# Mutating a nanobody against an alanine–tRNA ligase

The target, an Acidobacteriota alanine–tRNA ligase (possibly just one domain of it): MDINGIKLIARRVDDISGGDLRNLADELRSKIRSGVVVIGSATDGKVTLLTAVTKDLVDRIPANSLIQKLAPIVGGKGGGKADLAQAGGKDPEKLAEALERAPEALRELLEVAAGRS

The starting binder, a 121-residue nanobody: QVQLVESGGGSVQAGGSLRLSCAASGVSLVNYILGWFRQAPGKQREFVAAIDMDKGNQYYADSVKGRFTITRDNAKNTMYLQMDSLKPEDTAVYYCNAFEFNPDRTTTEYWGQGTQVTVSS

The two are predicted to dock like this:
Amino acid sequence: MDINGIKLIARRVDDISGGDLRNLADELRSKIRSGVVVIGSATDGKVTLLTAVTKDLVDRIPANSLIQKLAPIVGGKGGGKADLAQAGGKDPEKLAEALERAPEALRELLEVAAGRS
Amino acid sequence: QVQLVESGGGSVQAGGSLRLSCAASGVSLVNYILGWFRQAPGKQREFVAAIDMDKGNQYYADSVKGRFTITRDNAKNTMYLQMDSLKPEDTAVYYCNAFEFNPDRTTTEYWGQGTQVTVSS
Repeated sequence: MDINGIKLIARRVDDISGGDLRNLADELRSKIRSGVVVIGSATDGKVTLLTAVTKDLVDRIPANSLIQKLAPIVGGKGGGKADLAQAGGKDPEKLAEALERAPEALRELLEVAAGRS
Repeated sequence: QVQLVESGGGSVQAGGSLRLSCAASGVSLVNYILGWFRQAPGKQREFVAAIDMDKGNQYYADSVKGRFTITRDNAKNTMYLQMDSLKPEDTAVYYCNAFEFNPDRTTTEYWGQGTQVTVSS
């Protein structure tokens, strides 16, 4: 997906452990070269969301800022660094909604960055 | 364009084995991530396994770890899923999936037609 010229991967991969989910996010970020990765997994009644951002974009689209917009949707809180952040949540039924919201969340961050830079 | 063709599905007794193949034509898959998803009647399509066709990194759903093995053969532009210790719960249509990373547009997913796997008790 392309949001204002920025590539976005937003994908659901249920039943994958947090460590493997992080490794997948890192691999997708490497292959996209310049862009934003949002992946989520519902396992055992819980949700894990990960946001990863390529180095060239972290100042405009911090991964931790993106996770803060998405985590409440799945009933959770998240945090991390500008290049990688994650959240746990208790509402796996809301994971699809969180991933569908990722493009708008990204657009909101880009609008803030344009207004401040 | 990527065209994906699955093969290797069939019927087997519980505890048995099957090997699925997914072959692509038209493009080299080396820069793709390929995977398997499955869908049982009346259920959502669910993740099974994925592989980075370049590096060979493998990812599995927890429900299939230790029983399924995903591999690739870039010389044949083909991905495989070895399914051992099959259970009736593994019965589904299995779909090959490919992620394309395109500089001119966002990622695109390609899906195969699906191959039926039936595991009887």

The site included a helical stretch of the target (D20, N23, L24, E27, L28, S30, K31, I32), neighbouring strands (M1, K7, I9, R11, R12) and a loop around V13 and D15. The nanobody's CDR2 faced the helix, CDR3 reached across to the strands, and framework residues met the loop. Numbering runs sequentially along each chain and follows no antibody scheme.

All structures and outcomes here were computed, and none was confirmed by experiment. Each step was compared with the parent sequence, meaning the best design up to that point.

## 1. E109Y

In silico, E109Y lowered affinity for the target sharply. In the parent, E109 of CDR3 formed a salt bridge with the target's R11. Tyrosine removed the negative charge and added a bulky ring. The variant had no reliable docked arrangement, so its contacts could not be read, but losing the charge pair was the likely cause.

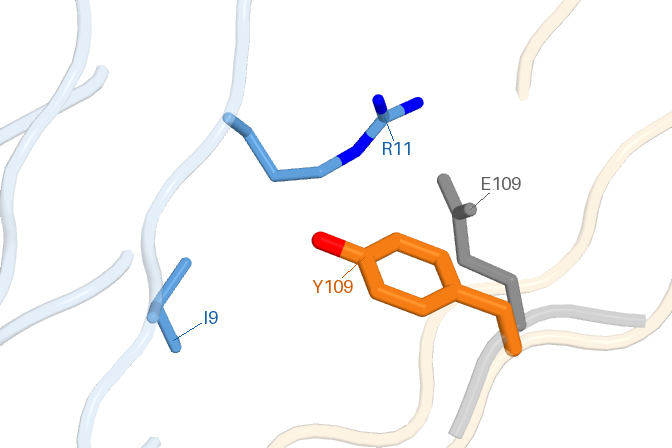
E109Y overlaid on the parent pose near I9 and R11, with the old side chain gray, the new one orange and target residues blue. The close-ups each come from a single predicted structure, whose polar contacts are dashed; a bond that most other predictions lack is treated as absent in the text.

## 2. N57R and Y59D

Introduced into the parent sequence, N57R and Y59D produced a large predicted loss in binding. Both CDR2 residues had hydrogen-bonded to the target's E27, and Y59 had also lain against N23, L24 and E27. Arginine could in principle pair with E27, but aspartate would bring a negative charge toward it while giving up the ring. The model could not place this variant with confidence, and the two effects could not be separated.

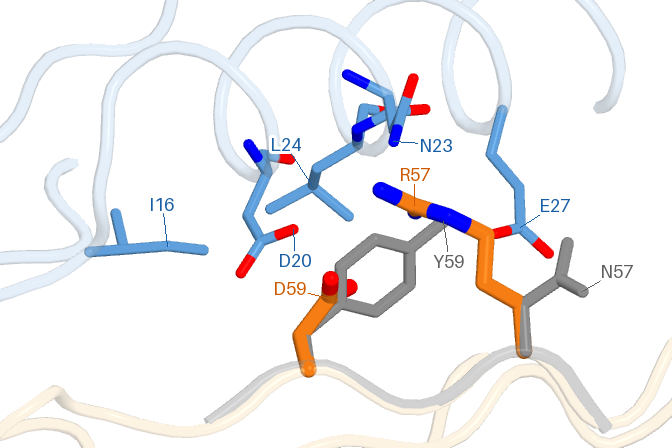
Y59D and N57R overlaid on the parent pose, with target residues D20, N23, L24 and E27.

## 3. Y59I and E109K

The Y59I/E109K variant was a drop, predicted to bind the target worse. I59 kept only the contact with the target's N23, losing L24 and the hydrogen bond to E27. K109 could not form a salt bridge with R11 and instead hydrogen-bonded to the backbone of R12.

The whole binder also shifted. Framework F47 left the target's V13 for D15, I16 and D20, while A61 and D62 lost contacts with D15. The new arrangement apparently did not make up for the old one.

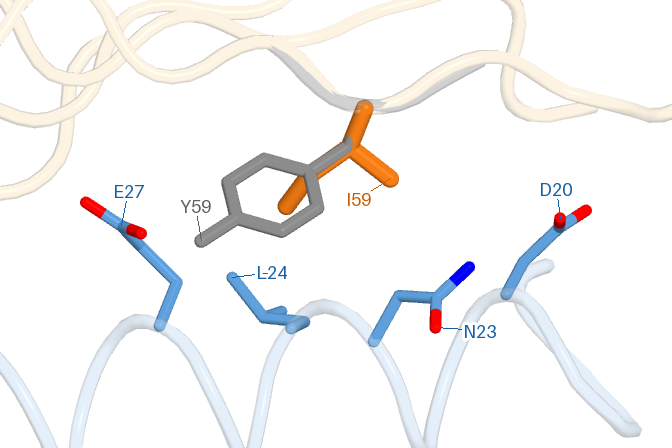
Y59I with the old binder overlaid on the new pose, beside target residues D20, N23, L24 and E27.

## 4. I33L and Y59T

The predicted affinity conferred by I33L and Y59T trailed far behind that of the parent sequence. I33 in CDR1 had rested against the target's K31, and leucine offered the same volume with different branching. Threonine kept a hydroxyl at 59 but was probably too short to cover the helix and reach E27 as tyrosine had. It was the more suspect change, though no trustworthy pose emerged to check this.

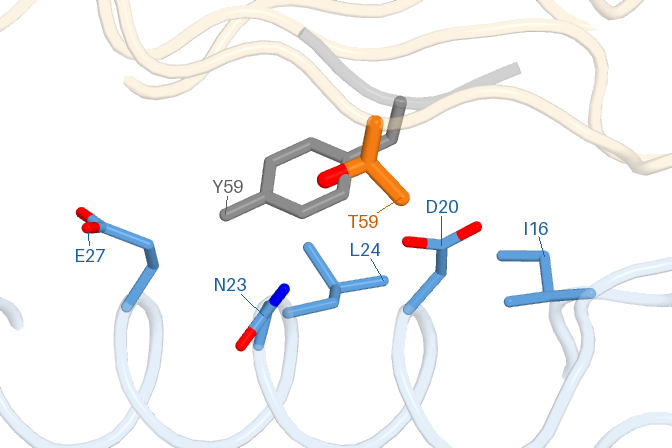
Y59T with target residues I16, D20, N23, L24 and E27.

## 5. I33V and Y59R

With I33V and Y59R introduced, the modelled affinity for the target fell steeply. Valine shortened the side chain that had met the target's K31. Arginine at 59 looked reasonable on charge, with the target's D20 and E27 nearby, but a flexible chain is a poor copy of a flat ring lying on a helix. The placement was uncertain, and either mutation could have contributed.

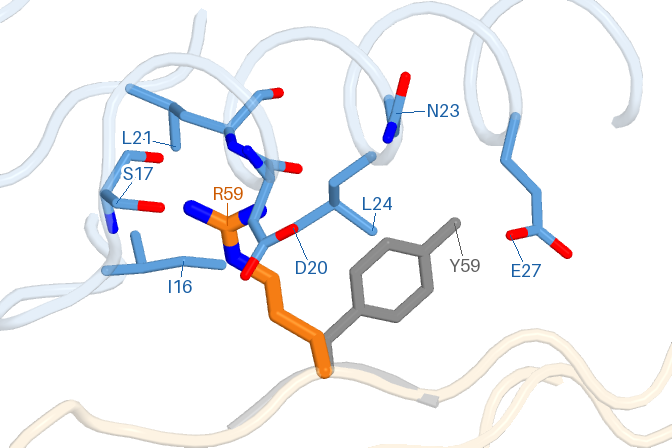
Y59R overlaid on the parent pose, with target residues including D20, N23, L24 and E27.

## 6. D54L

In silico, D54L lowered affinity for the target. D54 in CDR2 had only grazed the target's K31, and L54 made no consistent contact at all. A new hydrogen bond from the binder's N97 to the target's R11 did not rescue the variant. Opposite charges attract even without close contact, so the aspartate may have been doing more than it appeared to.

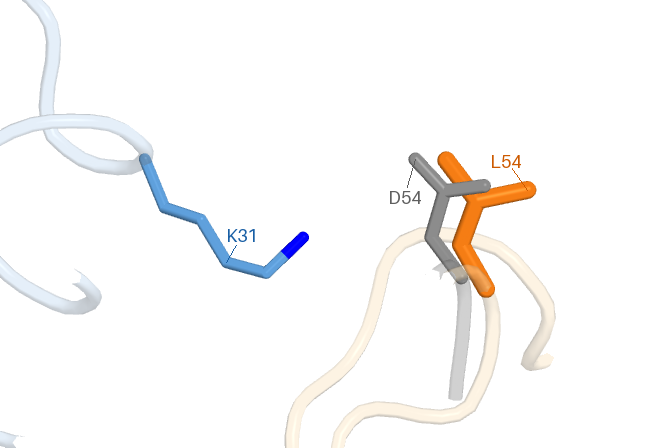
D54L beside the target's K31.

## 7. D52E and R105Y

Introduced into the parent sequence, D52E and R105Y produced a large loss in computed binding. D52 in CDR2 had a mixed role, forming a salt bridge with the target's K31 while pressing against the like-charged E27. Glutamate kept that charge on a longer arm, which may have worsened the conflict. R105 in CDR3 had only brushed the target's K7. With two mutations and no dependable pose, the cause stayed open.

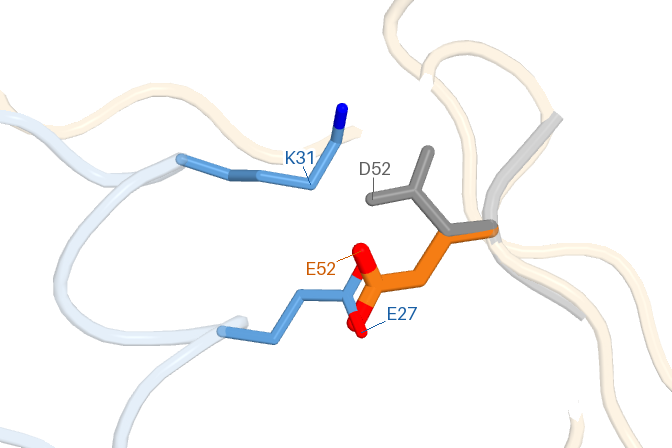
D52E overlaid on the parent pose, with target residues E27 and K31.

## 8. K55R and F99L

The K55R/F99L variant was a keeper, predicted to bind the target better. K55 in CDR2 had been only marginally in touch with the target's E27 and S30, whereas R55 hydrogen-bonded to S30. In CDR3, L99 lay against the target's R11 as F99 had, so that contact did not require a ring. The binder's N97 gained a hydrogen bond to R11, and F101 lost its contact with L28.

Arginine's longer reach and extra donors may have helped, as may a smaller neighbour for R11, but neither mutation was tested alone. Both were carried forward in the new parent sequence.

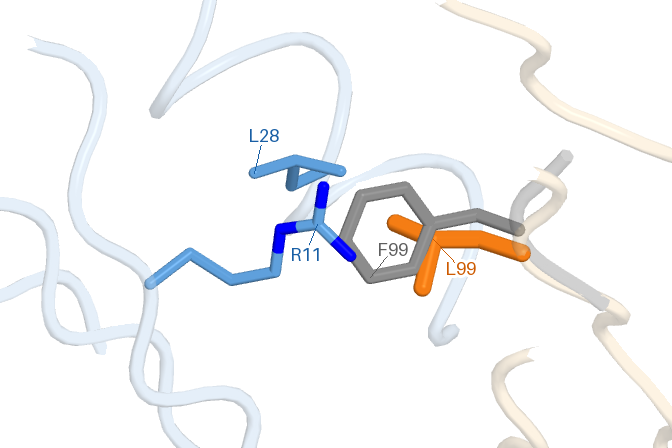
F99L with target residues R11 and L28.

## 9. R105G

The modelled affinity conferred by R105G trailed that of the parent sequence. R105 had made only glancing contact with the target's K7, and G105 was similarly marginal near K7 and I32. The change showed up in its CDR3 neighbours: N102 lost its backbone hydrogen bond to K7, while P103 gained one to the target's R33. Glycine may have loosened the loop and let it settle less favorably.

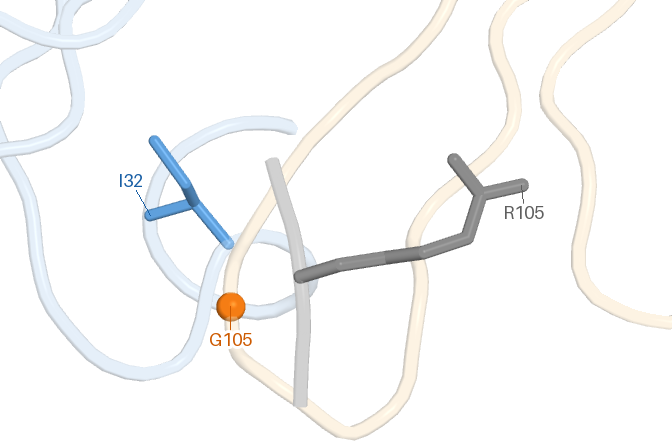
R105G with the old binder overlaid on the new pose, beside the target's I32.

## 10. P103G

With P103G introduced, the predicted affinity for the target fell. P103 had scarcely reached the target's K7, while G103 made a backbone hydrogen bond to it, so the contacts did not explain the loss. One possibility is that proline held CDR3 in a useful shape, and the added flexibility cost more than the bond returned.

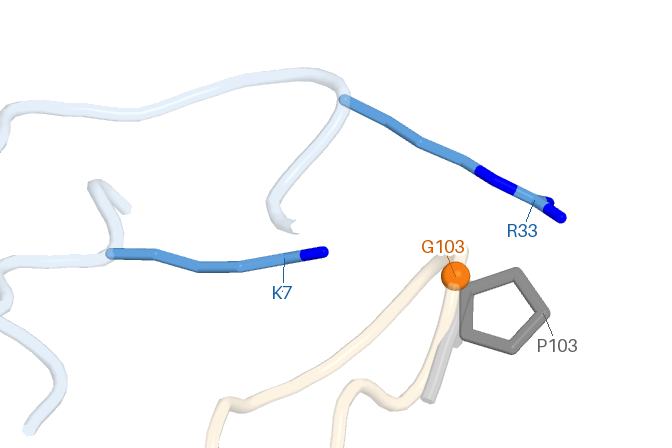
P103G with target residues K7 and R33.

## 11. Y59R and P103D

In silico, Y59R with P103D lowered affinity for the target sharply. The pair removed both the tyrosine covering the target's N23, L24 and E27 and the proline in CDR3. Aspartate might have paired with the target's K7, but no convincing complex was predicted. Y59R had now fared badly with two different partners, which cast suspicion on it without isolating it.

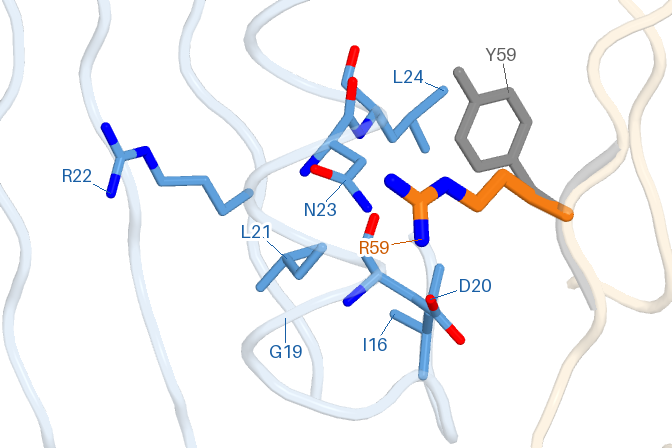
Y59R overlaid on the parent pose, with target residues including I16, D20, N23 and L24.

## 12. D52F and R105Y

Introduced into the parent sequence, D52F and R105Y produced a loss in predicted binding. F52 lay against the target's L24 and E27, removing the like-charge conflict but also the salt bridge to K31. The binder's D54 took over that salt bridge and D62 gained a backbone hydrogen bond to the target's D15, but I33 lost contact with K31. Y105 remained at the fringe of K7.

A bulky ring that offers E27 no hydrogen bond may have been a poor fit at 52, although R105Y could also have been responsible.

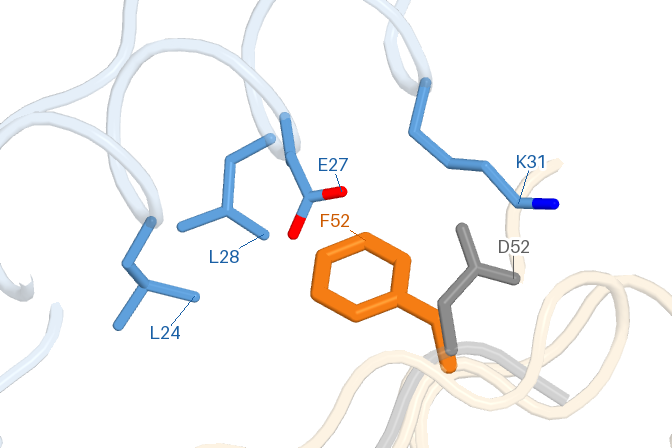
D52F with target residues L24, E27, L28 and K31.

## 13. T107Y

The T107Y variant brought no clear gain or loss in predicted binding, and the parent sequence was retained. T107 in CDR3 had sat against the target's I9 and made a backbone-to-backbone hydrogen bond with M1. Y107 kept the I9 contact without that bond. There seemed to be room for a ring here, but no net reward for it.

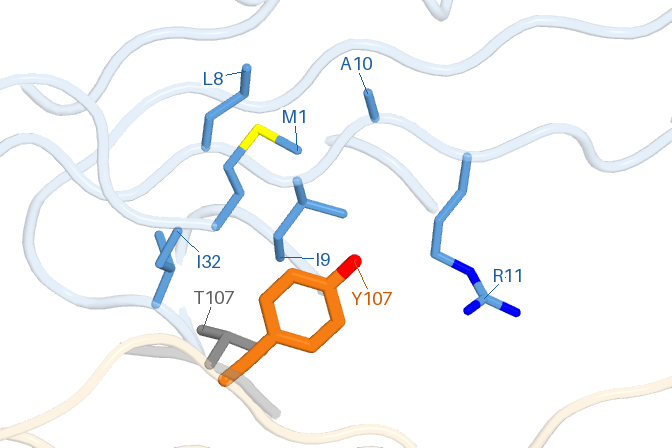
T107Y with target residues including M1, I9, R11 and I32.

## 14. F101Q

The computed affinity conferred by F101Q fell far short of that of the parent sequence. F101 in CDR3 had nestled against the target's I9, K31 and I32, bridging strand and helix. Two isoleucines and the carbon chain of a lysine make a greasy surface, well suited to a phenyl ring and poorly to a polar amide. The variant could not be docked reliably, consistent with F101 being a hydrophobic anchor.

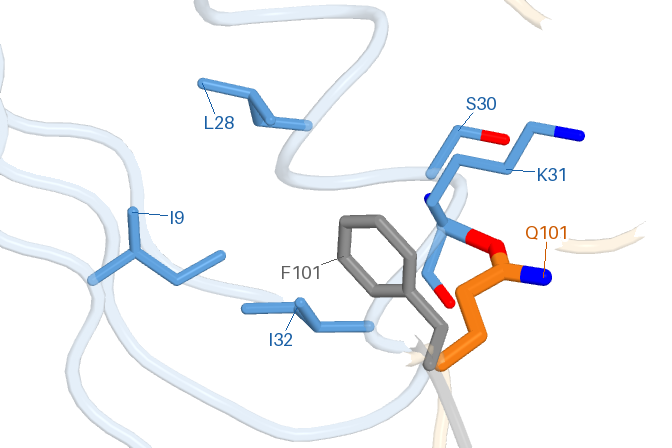
F101Q with target residues I9, L28, S30, K31 and I32.

## 15. E109I

With E109I introduced, the predicted affinity for the target fell heavily. I109 still touched the target's R11 but could not form the salt bridge. The binder's N97 and L99 also lost their contacts with R11, and the more distant Y59 lost its hydrogen bond to E27. Together with E109Y, this suggested that the glutamate held R11 in place for its neighbours, a job that nonpolar contact could not do.

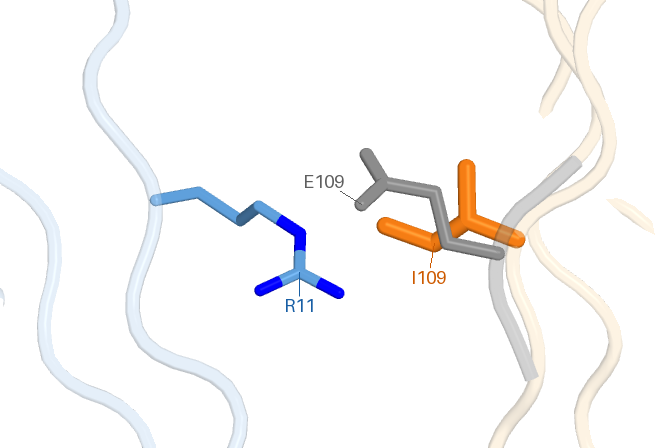
E109I beside the target's R11.

## 16. D52S

In silico, D52S raised affinity for the target. D52 had paired with the target's K31 at the price of crowding the like-charged E27. S52 stayed against E27 and hydrogen-bonded to it. Meanwhile the binder's D54 picked up the salt bridge with K31, though it also came near E27.

Serine probably worked because it was small, neutral and able to donate a hydrogen bond, a combination that neither glutamate nor phenylalanine offered. D52S was carried forward into the parent sequence.

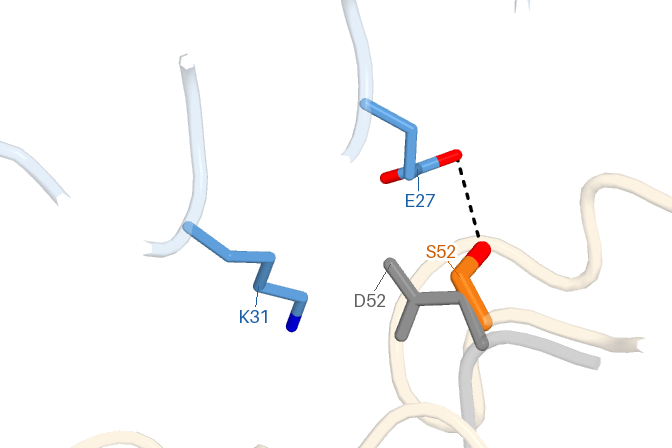
D52S with target residues E27 and K31.

## 17. V30Q and T107I

Introduced into the parent sequence, V30Q and T107I produced a loss in modelled binding. V30 in CDR1 had been in light contact with the target's K31, and Q30 found no lasting partner. I107 kept the contact with the target's I9 and added I32, but neighbouring T106 lost both its packing and its hydrogen bond with M1. The extra hydrophobic contact may have come at the expense of the loop's fit, though V30Q could equally have been at fault.

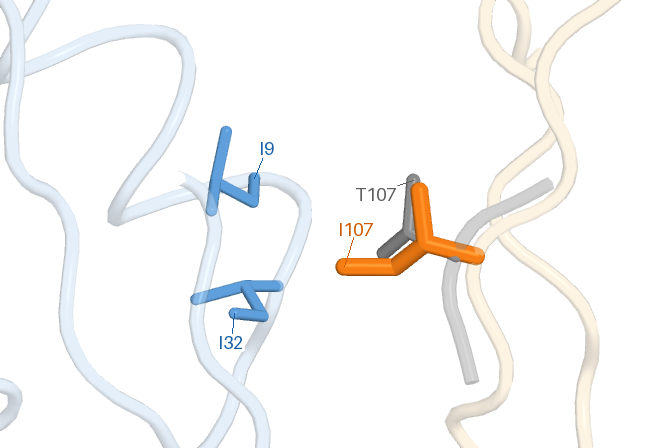
T107I with target residues I9 and I32.

## The best design and what the target wants

The best design came from step 16 and carried D52S, K55R and F99L: QVQLVESGGGSVQAGGSLRLSCAASGVSLVNYILGWFRQAPGKQREFVAAISMDRGNQYYADSVKGRFTITRDNAKNTMYLQMDSLKPEDTAVYYCNALEFNPDRTTTEYWGQGTQVTVSS

It was predicted to bind far better than the starting nanobody, although confidence in its interface was only moderate. In this complex, R55 formed a salt bridge with the target's E27 as well as its hydrogen bond to S30.

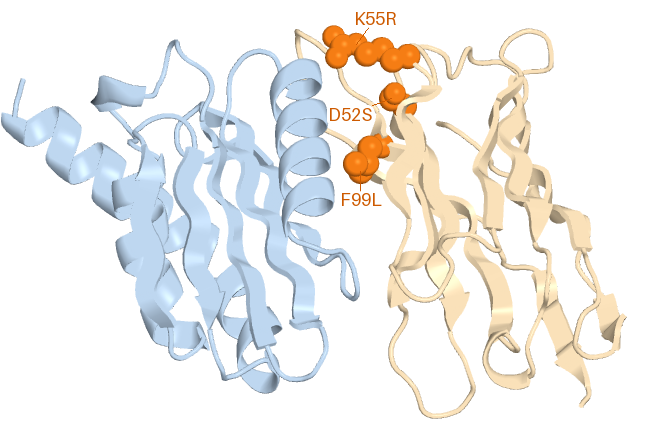
The final complex, with the target pale blue, the binder pale orange and the side chains that differ from the start as orange spheres.

The predictions favored a binder with an aromatic ring at 101 for the target's I9, K31 and I32, and a glutamate at 109 for R11, flanked by N97 and L99. Tyrosine at 59 seemed to matter too, covering N23 and L24 while bonding to E27. Every variant lacking it did worse, though each carried a second mutation.

Around the target's E27, the predictions favored hydrogen-bond donors and positive charge (S52, R55, N57), with the acid that pairs with K31 placed at 54 rather than 52. Framework contacts with V13, D15 and D20 completed the interface, but those binder positions were never mutated.

The modelled outcomes argued against a polar replacement for F101, removing the charge at 54 or 109, and glycine at 103 or 105, even where the original side chain hardly met the target. Larger nonpolar or aromatic side chains at 107 showed no predicted benefit.